# Redesigning a Minibinder for a YCII-Related Domain-Containing Protein

The target is a YCII-related domain-containing protein from Janthinobacterium sp. AD80.

Target sequence: MNDYIIFMHDDTETPVDVATPAWDSYFAMLRASGRFCGGSSIDAGVCVHRSGQAREVTPHLSGYIRVQAESIDDAKRLLIGNPVLNAGGTLEIRELPQD

Starting binder, the first working design: SELAGFSPEERELLRRGLDLIREIFRRAGEFASKEDFYAALAEAADSVIERFERRGLERLLRVFPRRFRKLQFRFALFQFQQ

This is the structural model for those sequences.
Amino acid sequence: MNDYIIFMHDDTETPVDVATPAWDSYFAMLRASGRFCGGSSIDAGVCVHRSGQAREVTPHLSGYIRVQAESIDDAKRLLIGNPVLNAGGTLEIRELPQD
Amino acid sequence: SELAGFSPEERELLRRGLDLIREIFRRAGEFASKEDFYAALAEAADSVIERFERRGLERLLRVFPRRFRKLQFRFALFQFQQ
């Protein structure tokens, strides 16, 4: 099992349907999988560079989750039902190396 | 801007609605149930923008879909930490 971070880029304009409990359904699936390792929303930030001229933060980065999976392809299966993905956003999977 | 195409009065009502929604999310741990939390969200949206009738909440969701989707995610995470 490897550790993956999945960044959610809400780079879409699709409206929210408040009548659908999509996040509750998604987290129920993640909990049942036994692979959910936490997450957080991501708010405003800054970039810092030693020159004093830093690039802007990545636009639309809205949150992340962490999961255990056997590979990136295995981790992709845990994206099924993700509300950001379903709305047309972009999910970025990165491996977090272990010792 | 996300507010383009709204009158100054409409823009102010939408800002007030967002501020109330942010306040309810800040106080999320004070609610006894998820149902109470969602009722407070609906009431807050309606209490400030009721001059847009029953479409006020719908307008907020169309104008600020990314902000609202992030707030829903944050609340769902908070509930799983209880």

Every structure and every binding outcome described here was computed; none was measured in a laboratory.

## 1. Phe68→Asn and Lys70→Ile

Both replacements fell on the binder's third helix. Phe68 packed against the target's Val16 and Val18. Lys70 formed a salt bridge with the target's Asp43, hydrogen-bonded to the backbone of Ile42, and lay against Ser41 and Ser62. The pair was predicted to bind worse, so the working design stayed unchanged. No reliable placement emerged for the new side chains. Probably the loss of Lys70's charge beside Asp43 contributed, though the two effects cannot be separated.

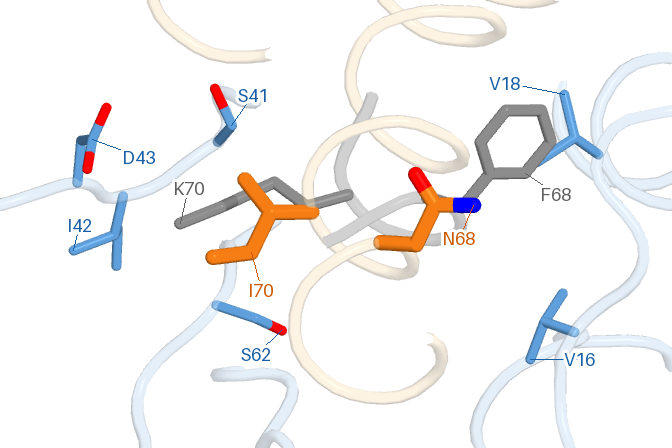
Phe68→Asn and Lys70→Ile, with the old side chains in gray, the new ones in orange and target residues including Val16, Val18 and Asp43 in blue. In every panel, a dashed line is a polar contact in that particular model; the description keeps to bonds found in a majority of the models.

## 2. Arg69→Lys and Ala76→Gly

Arg69 formed a salt bridge with the target's Asp10, hydrogen-bonded to the backbone of Thr14, and packed against Val16, Val84 and Ala87. Ala76, further along the same helix, touched Trp23 and Phe27. The calculation disfavored this design, and neither replacement was kept. Its pose was too uncertain to show new contacts. Glycine has no side chain to offer Trp23 and Phe27, which may be part of the reason.

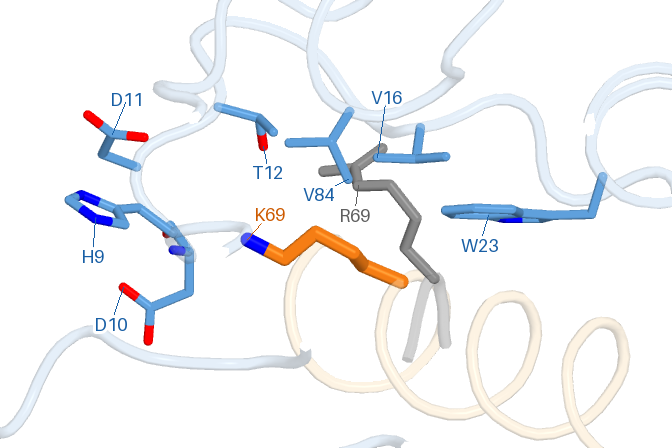
Arg69→Lys, shown near the target's Asp10, Thr12, Val16 and Val84.

## 3. Lys34→Ala and Gln72→Arg

Lys34, on the second helix, had no lasting contact with the target. Gln72, on the third, only grazed the target's Val16, Val18 and Trp23. Together, the replacements were predicted to be harmful, and the working design was retained. The model gave no dependable position for either new residue, and the modest earlier contacts do not explain the result.

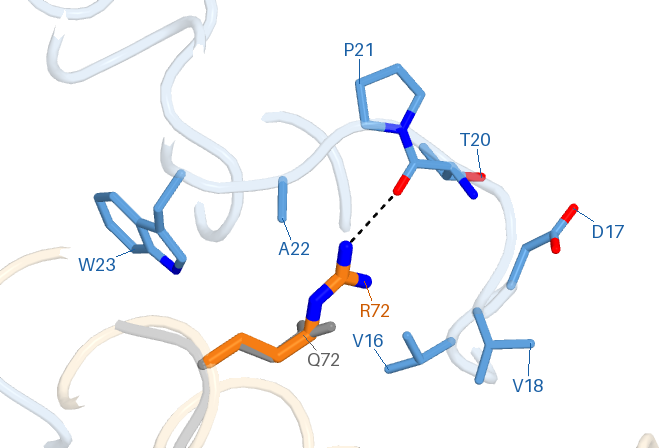
Gln72→Arg, shown near the target's Val16, Val18, Thr20 and Trp23.

## 4. Leu77→Asn and Phe80→Tyr

Leu77 sat against the target's Phe27, Phe36, Gly39 and Ser40. Nearby, Phe80 packed on Phe27 and Arg31, and its backbone hydrogen-bonded to Arg31. Computed binding went down, so both original residues remained. The new interface was not resolved with confidence. Polar asparagine probably suited the two target phenylalanines less well than leucine, but this pairing says nothing certain about Tyr80.

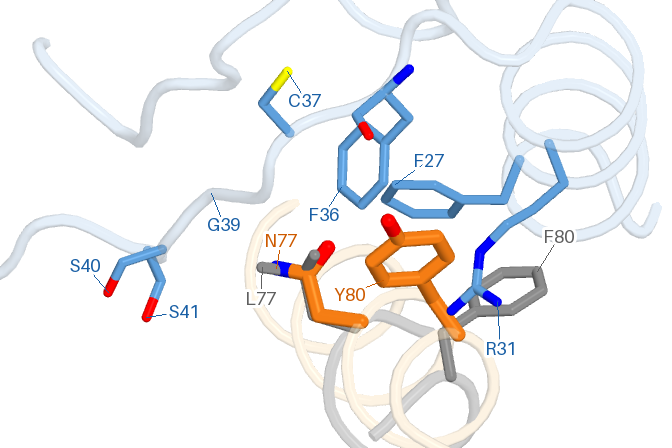
Leu77→Asn and Phe80→Tyr, laid onto the earlier pose near the target's Phe27, Arg31, Phe36 and Gly39.

## 5. Arg62→Tyr, Phe73→Glu, Leu77→Asp and Phe80→Leu

Arg62 made no steady contact. Phe73 was buried among the target's Met8, Trp23, Phe27, Ser40, Ser41 and Ile65, while Leu77 and Phe80 held the contacts described above. This four-part design was expected to hurt binding and was set aside. No trustworthy new contacts could be read from it. Placing acidic side chains at two largely greasy sites is a likely cause, although the replacements were not separated.

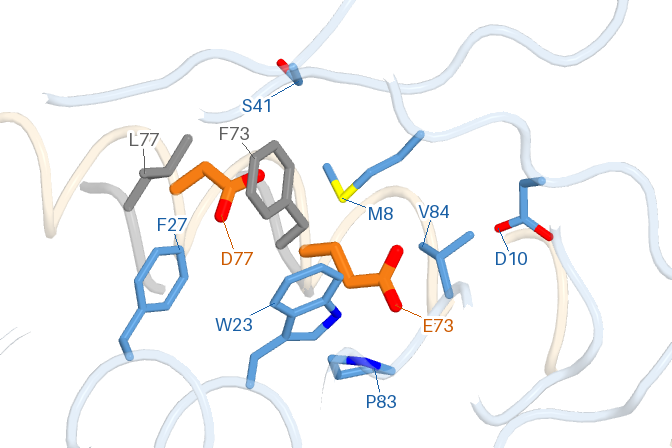
Phe73→Glu and Leu77→Asp, laid onto the earlier pose near the target's Met8, Trp23, Phe27 and Ser41.

## 6. Leu77→Asp

This design tested one replacement alone, at the leucine resting against the target's Phe27, Phe36, Gly39 and Ser40. It was predicted to bind worse, and Leu77 stayed. Although the new pose was unclear, the penalty here belongs to a single change: a charged side chain probably fits poorly beside Phe27 and Phe36.

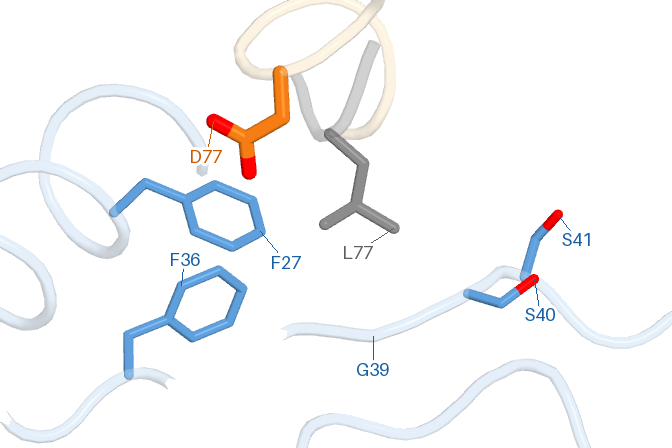
Leu77→Asp, laid onto the earlier pose near the target's Phe27, Phe36, Gly39 and Ser40.

## 7. Asp46→Ser and Arg62→Leu

Neither Asp46, on the second helix, nor Arg62, on the third, had a steady partner on the target. Computed binding went up by a large margin, and both replacements entered the working design. Ser46 now brushed the target's Val18 and Leu62 brushed Thr12. Elsewhere, the binder's Tyr38 gained a hydrogen bond to Asp24, while Arg69 lost its packing on Val16. These small shifts do not account for so large a gain, nor show which replacement mattered more.

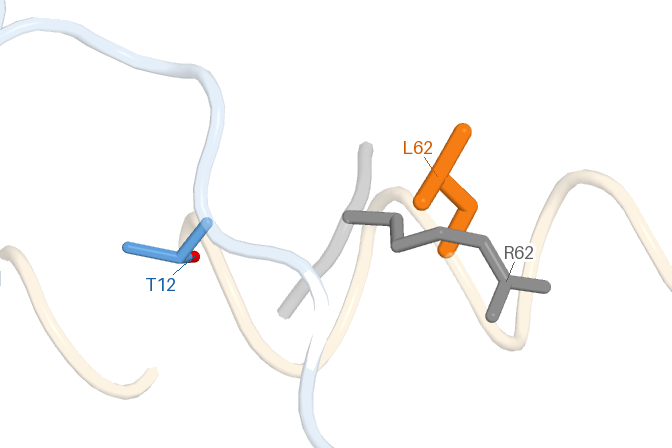
Arg62→Leu near the target's Thr12, with the old binder laid onto the new pose.

## 8. Arg69→Gln and Arg74→Glu

In the updated working design, Arg69 hydrogen-bonded to the target's Thr12 and the backbone of Pro15, and packed on Thr12 and Ala87. Arg74 packed on Ser41 and paired with Asp43. The calculation disfavored the two replacements, which were dropped. Gln69 kept the Thr12 bond and touched Val16; Glu74 hydrogen-bonded to Ser41 but put a second negative charge close to Asp43. That repulsion may explain some of the loss.

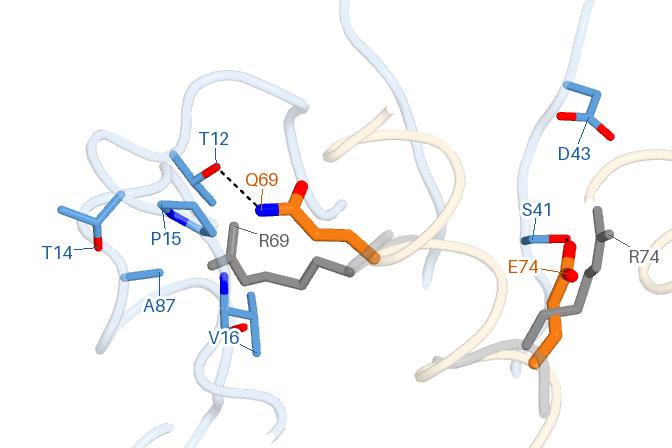
Arg69→Gln and Arg74→Glu, shown near the target's Thr12, Val16, Ser41 and Asp43.

## 9. Tyr38→Leu and Lys70→Glu

Tyr38, on the second helix, packed on the target's Pro21 and hydrogen-bonded to Asp24. Lys70 still paired with Asp43, bonded to the backbone of Ile42 and touched Ser62. Together the replacements were predicted to be harmless, with binding about the same; they were not carried forward. Leu38 kept only Pro21, and Glu70 brought like charge near Asp43. The binder's Arg69 gained a salt bridge with Asp10, which may have offset those losses.

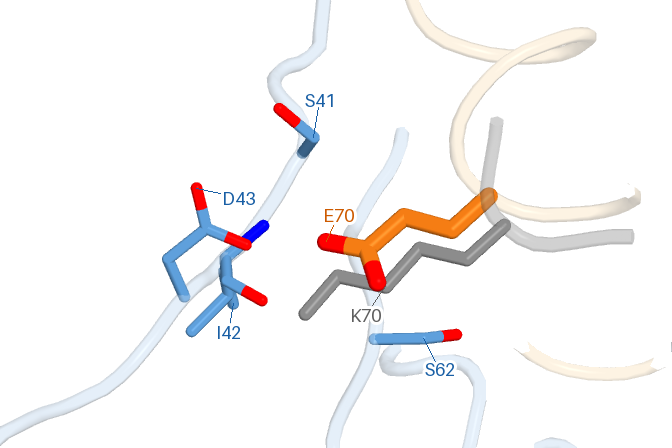
Lys70→Glu, shown near the target's Ser41, Ile42, Asp43 and Ser62.

## 10. Phe80→Tyr

Phe80 now packed on the target's Phe27, Arg31 and Phe36, with its backbone still bonded to Arg31. Made alone, this replacement was favored by the calculation, and Tyr80 joined the working design. It kept Phe27, Arg31 and the backbone bond, added contacts with Asp24 and Ala28, and gave up Phe36. Tyrosine keeps the aromatic ring and adds a polar hydroxyl, a plausible match for this mixed surface.

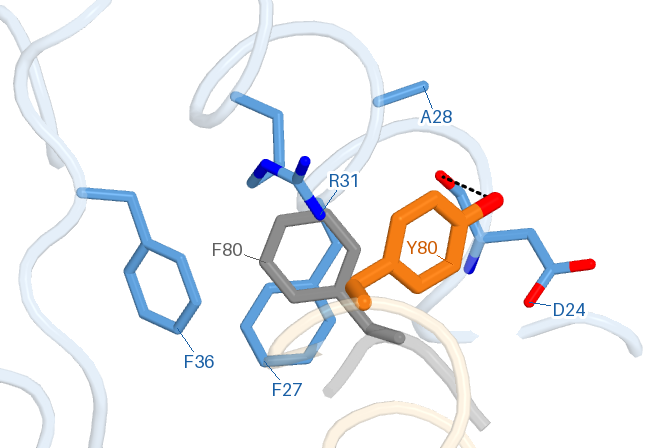
Phe80→Tyr, shown near the target's Asp24, Phe27, Ala28 and Arg31.

## 11. Leu41→Ser and Gln72→Ile

Leu41, on the second helix, packed on the target's Thr20; Gln72 packed on Trp23. The pair was expected to hurt, so both original residues stayed. Ser41 lost its contact, Ile72 only skimmed Trp23, and the binder's Arg66 lost a hydrogen bond to the backbone of Thr12. Serine is smaller than leucine, which probably left Thr20 uncovered.

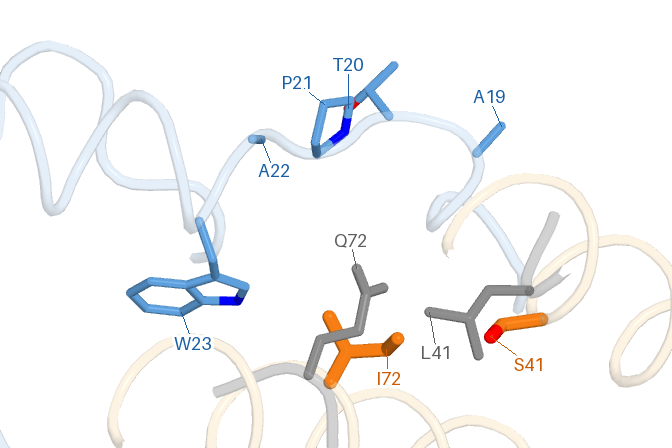
Leu41→Ser and Gln72→Ile, shown near the target's Thr20, Pro21 and Trp23.

## 12. Phe68→Met and Ala76→Tyr

Phe68 packed on the target's Val18 and Thr20, and Ala76 on Trp23 and Phe27. This design was predicted to bind far worse and was discarded. With no settled pose, the contacts reveal neither the cause nor which replacement was to blame.

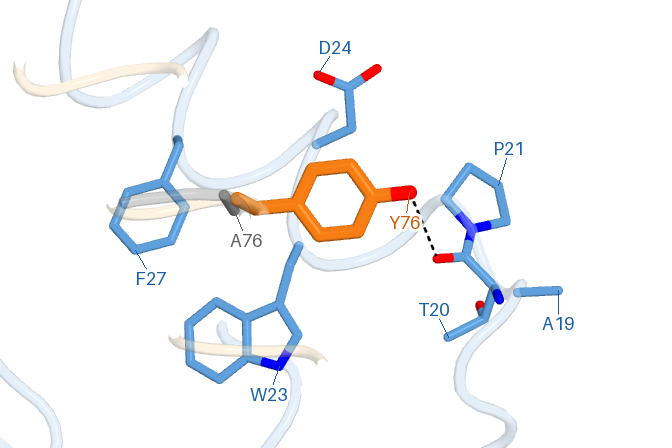
Ala76→Tyr, shown near the target's Thr20, Trp23, Asp24 and Phe27.

## 13. Leu61→Phe and Leu77→Val

Leu61 had no lasting contact at this stage, whereas Leu77 packed on the target's Phe27, Gly39 and Ser40. Computed binding fell sharply, and neither replacement was adopted. The interface could not be placed reliably. Valine is smaller than leucine and may have filled the site by Phe27 less well, but the effect of Phe61 remains mixed in.

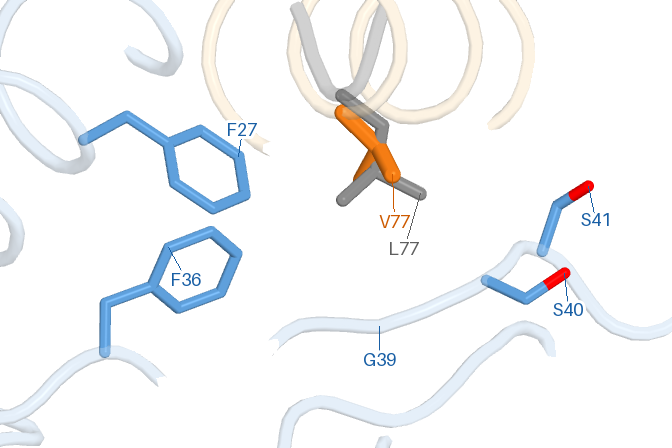
Leu77→Val, shown near the target's Phe27, Phe36, Gly39 and Ser40.

## 14. Gln79→Leu

Gln79 had no steady partner on the target. Replacing it alone was predicted to be very harmful, so glutamine was kept. Leu79 merely grazed Arg31, while the binder's Tyr38 lost its packing on Pro21 and Asp24, and Ile49 lost Val18. Why so small a local change should cost so much is not clear from these contacts.

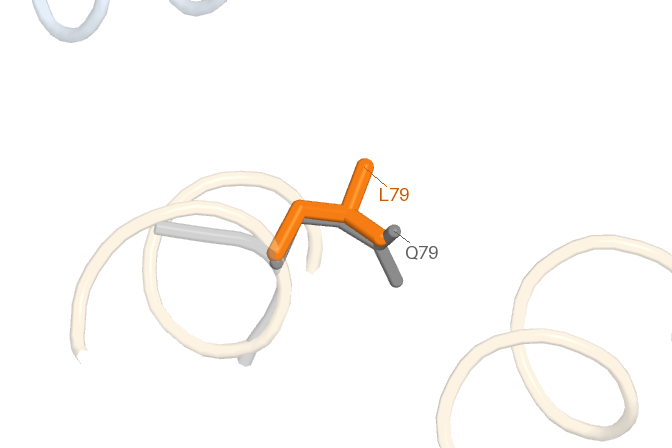
Gln79→Leu, with no target residue close enough to be drawn.

## 15. Tyr38→Phe and Phe68→Leu

Tyr38 packed on the target's Pro21 and Asp24 and hydrogen-bonded to Asp24. Phe68 touched Val18 and Thr20. The calculation disfavored the combination, and the working design did not change. Phe38 touched Thr20 and Pro21 but lost Asp24; Leu68 kept only Val18. Phenylalanine lacks tyrosine's hydroxyl, so the missing bond to Asp24 is a reasonable partial explanation.

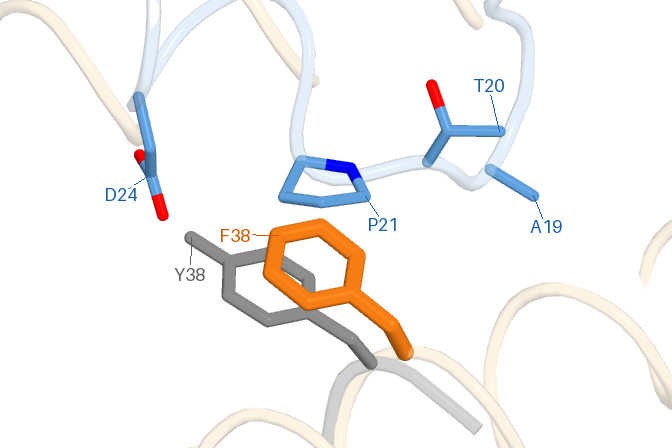
Tyr38→Phe, shown near the target's Thr20, Pro21 and Asp24.

## 16. Glu53→Arg, Pro65→Ala, Phe73→Met and Ala76→Phe

Glu53, on the second helix, had no steady contact, and Pro65 packed on the target's Val18. Phe73 still filled the site around Met8, Trp23 and Phe27, with Ala76 beside Trp23 and Phe27. The four replacements were predicted to bind better together, and all were carried forward. Met73 kept Met8, Trp23 and Ser41 and reached Ser62 and Gly63; Phe76 added Thr20 and Asp24. Arg53 and Ala65 made only glancing contacts. The larger aromatic at 76 may have helped, but no single replacement can claim the gain.

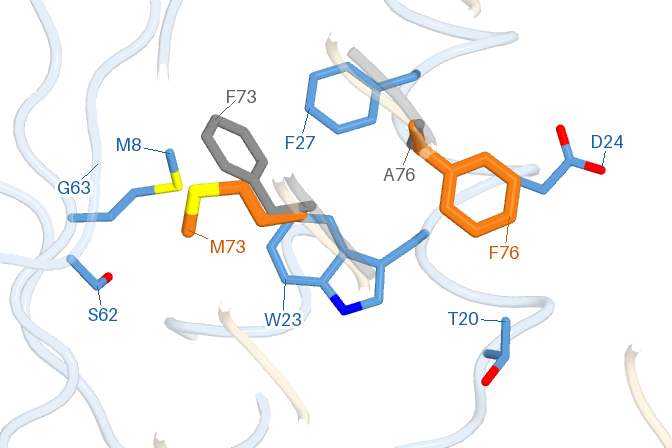
Phe73→Met and Ala76→Phe, shown near the target's Met8, Trp23, Phe27 and Ser62.

## 17. Ala65→Lys and Met73→Glu

Ala65 barely met the target's Val16, while Met73 packed on Met8, Trp23, Ser41, Ser62 and Gly63. The pair was expected to hurt and was rejected. Lys65 gained a salt bridge with Asp17, and Glu73 a hydrogen bond to Ser62, but Glu73 lost its packing on Ser41 and Gly63. A charged group beside Met8 and Trp23 was probably unfavorable.

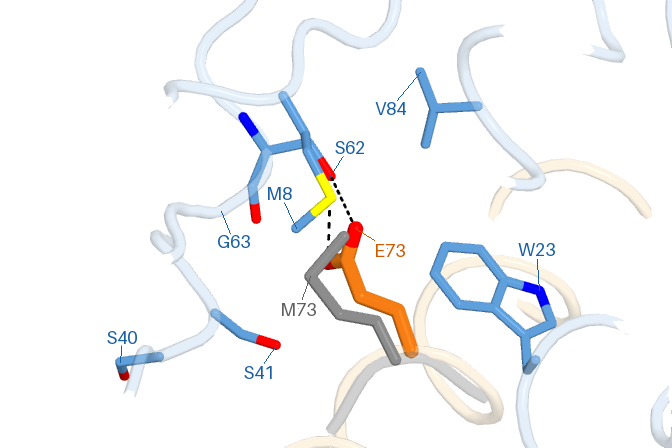
Met73→Glu, shown near the target's Met8, Trp23, Ser62 and Gly63.

## 18. Tyr80→Arg

Tyr80 packed on the target's Asp24, Phe27, Ala28 and Arg31 and hydrogen-bonded to both the side chain and backbone of Asp24. This lone replacement was predicted to be harmful, so Tyr80 stayed. Arg80 found no lasting contact, and the binder's Lys34 lost a salt bridge with Asp24. Arginine has no aromatic ring to replace tyrosine's packing, a likely part of the loss.

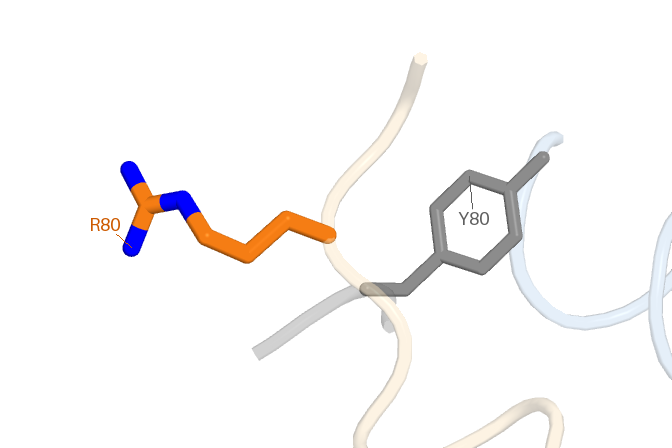
Tyr80→Arg, with the old binder laid onto the new pose and no target residue close enough to be drawn.

## The best design and what this target wants

The best design was the one reached in design 16. It carried Asp46→Ser, Glu53→Arg, Arg62→Leu, Pro65→Ala, Phe73→Met, Ala76→Phe and Phe80→Tyr, and was predicted to bind far better than the starting binder.

Final binder: SELAGFSPEERELLRRGLDLIREIFRRAGEFASKEDFYAALAEAASSVIERFRRRGLERLLLVFARRFRKLQMRFFLFQYQQ

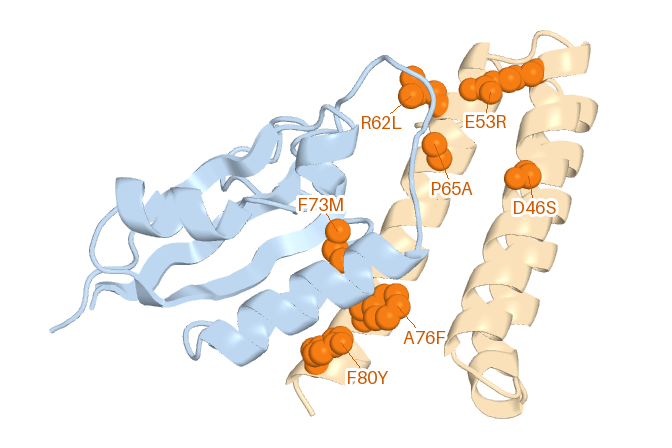
The whole final complex, with the target in pale blue, the binder in pale orange and the side chains that differ from the start as orange spheres.

The predictions favor a binder whose third helix carries most of the interface. Position 77 wants leucine against the target's Phe27 and Phe36: aspartate alone was disfavored, as were designs containing asparagine or valine. Position 80 favors tyrosine near Asp24, Phe27 and Arg31; it beat phenylalanine when tested alone, and arginine lost its contacts. Position 73 suits an uncharged, greasy side chain near Met8 and Trp23, since both designs with glutamate there fared worse, though each held other changes. Phenylalanine at 76 belonged to a successful group, but its own share is unknown.

Around this core, polar and charged partners matter. Arg66 and Arg69 face the target's acidic Glu13 and Asp10, and Lys70 faces Asp43. Keeping positive charge there is sensible chemistry, but the evidence is paired, and one design with Glu70 held level. On the second helix, Tyr38 and Lys34 meet Asp24, and Leu41 covers Thr20; their replacements, too, were tested only in pairs.

The clearest things to avoid are acid at 77, arginine at 80 and leucine at 79, each disfavored on its own. The gain from Ser46 and Leu62 carries a further lesson: positions with little direct contact can still shift the prediction strongly, for reasons the contacts do not show.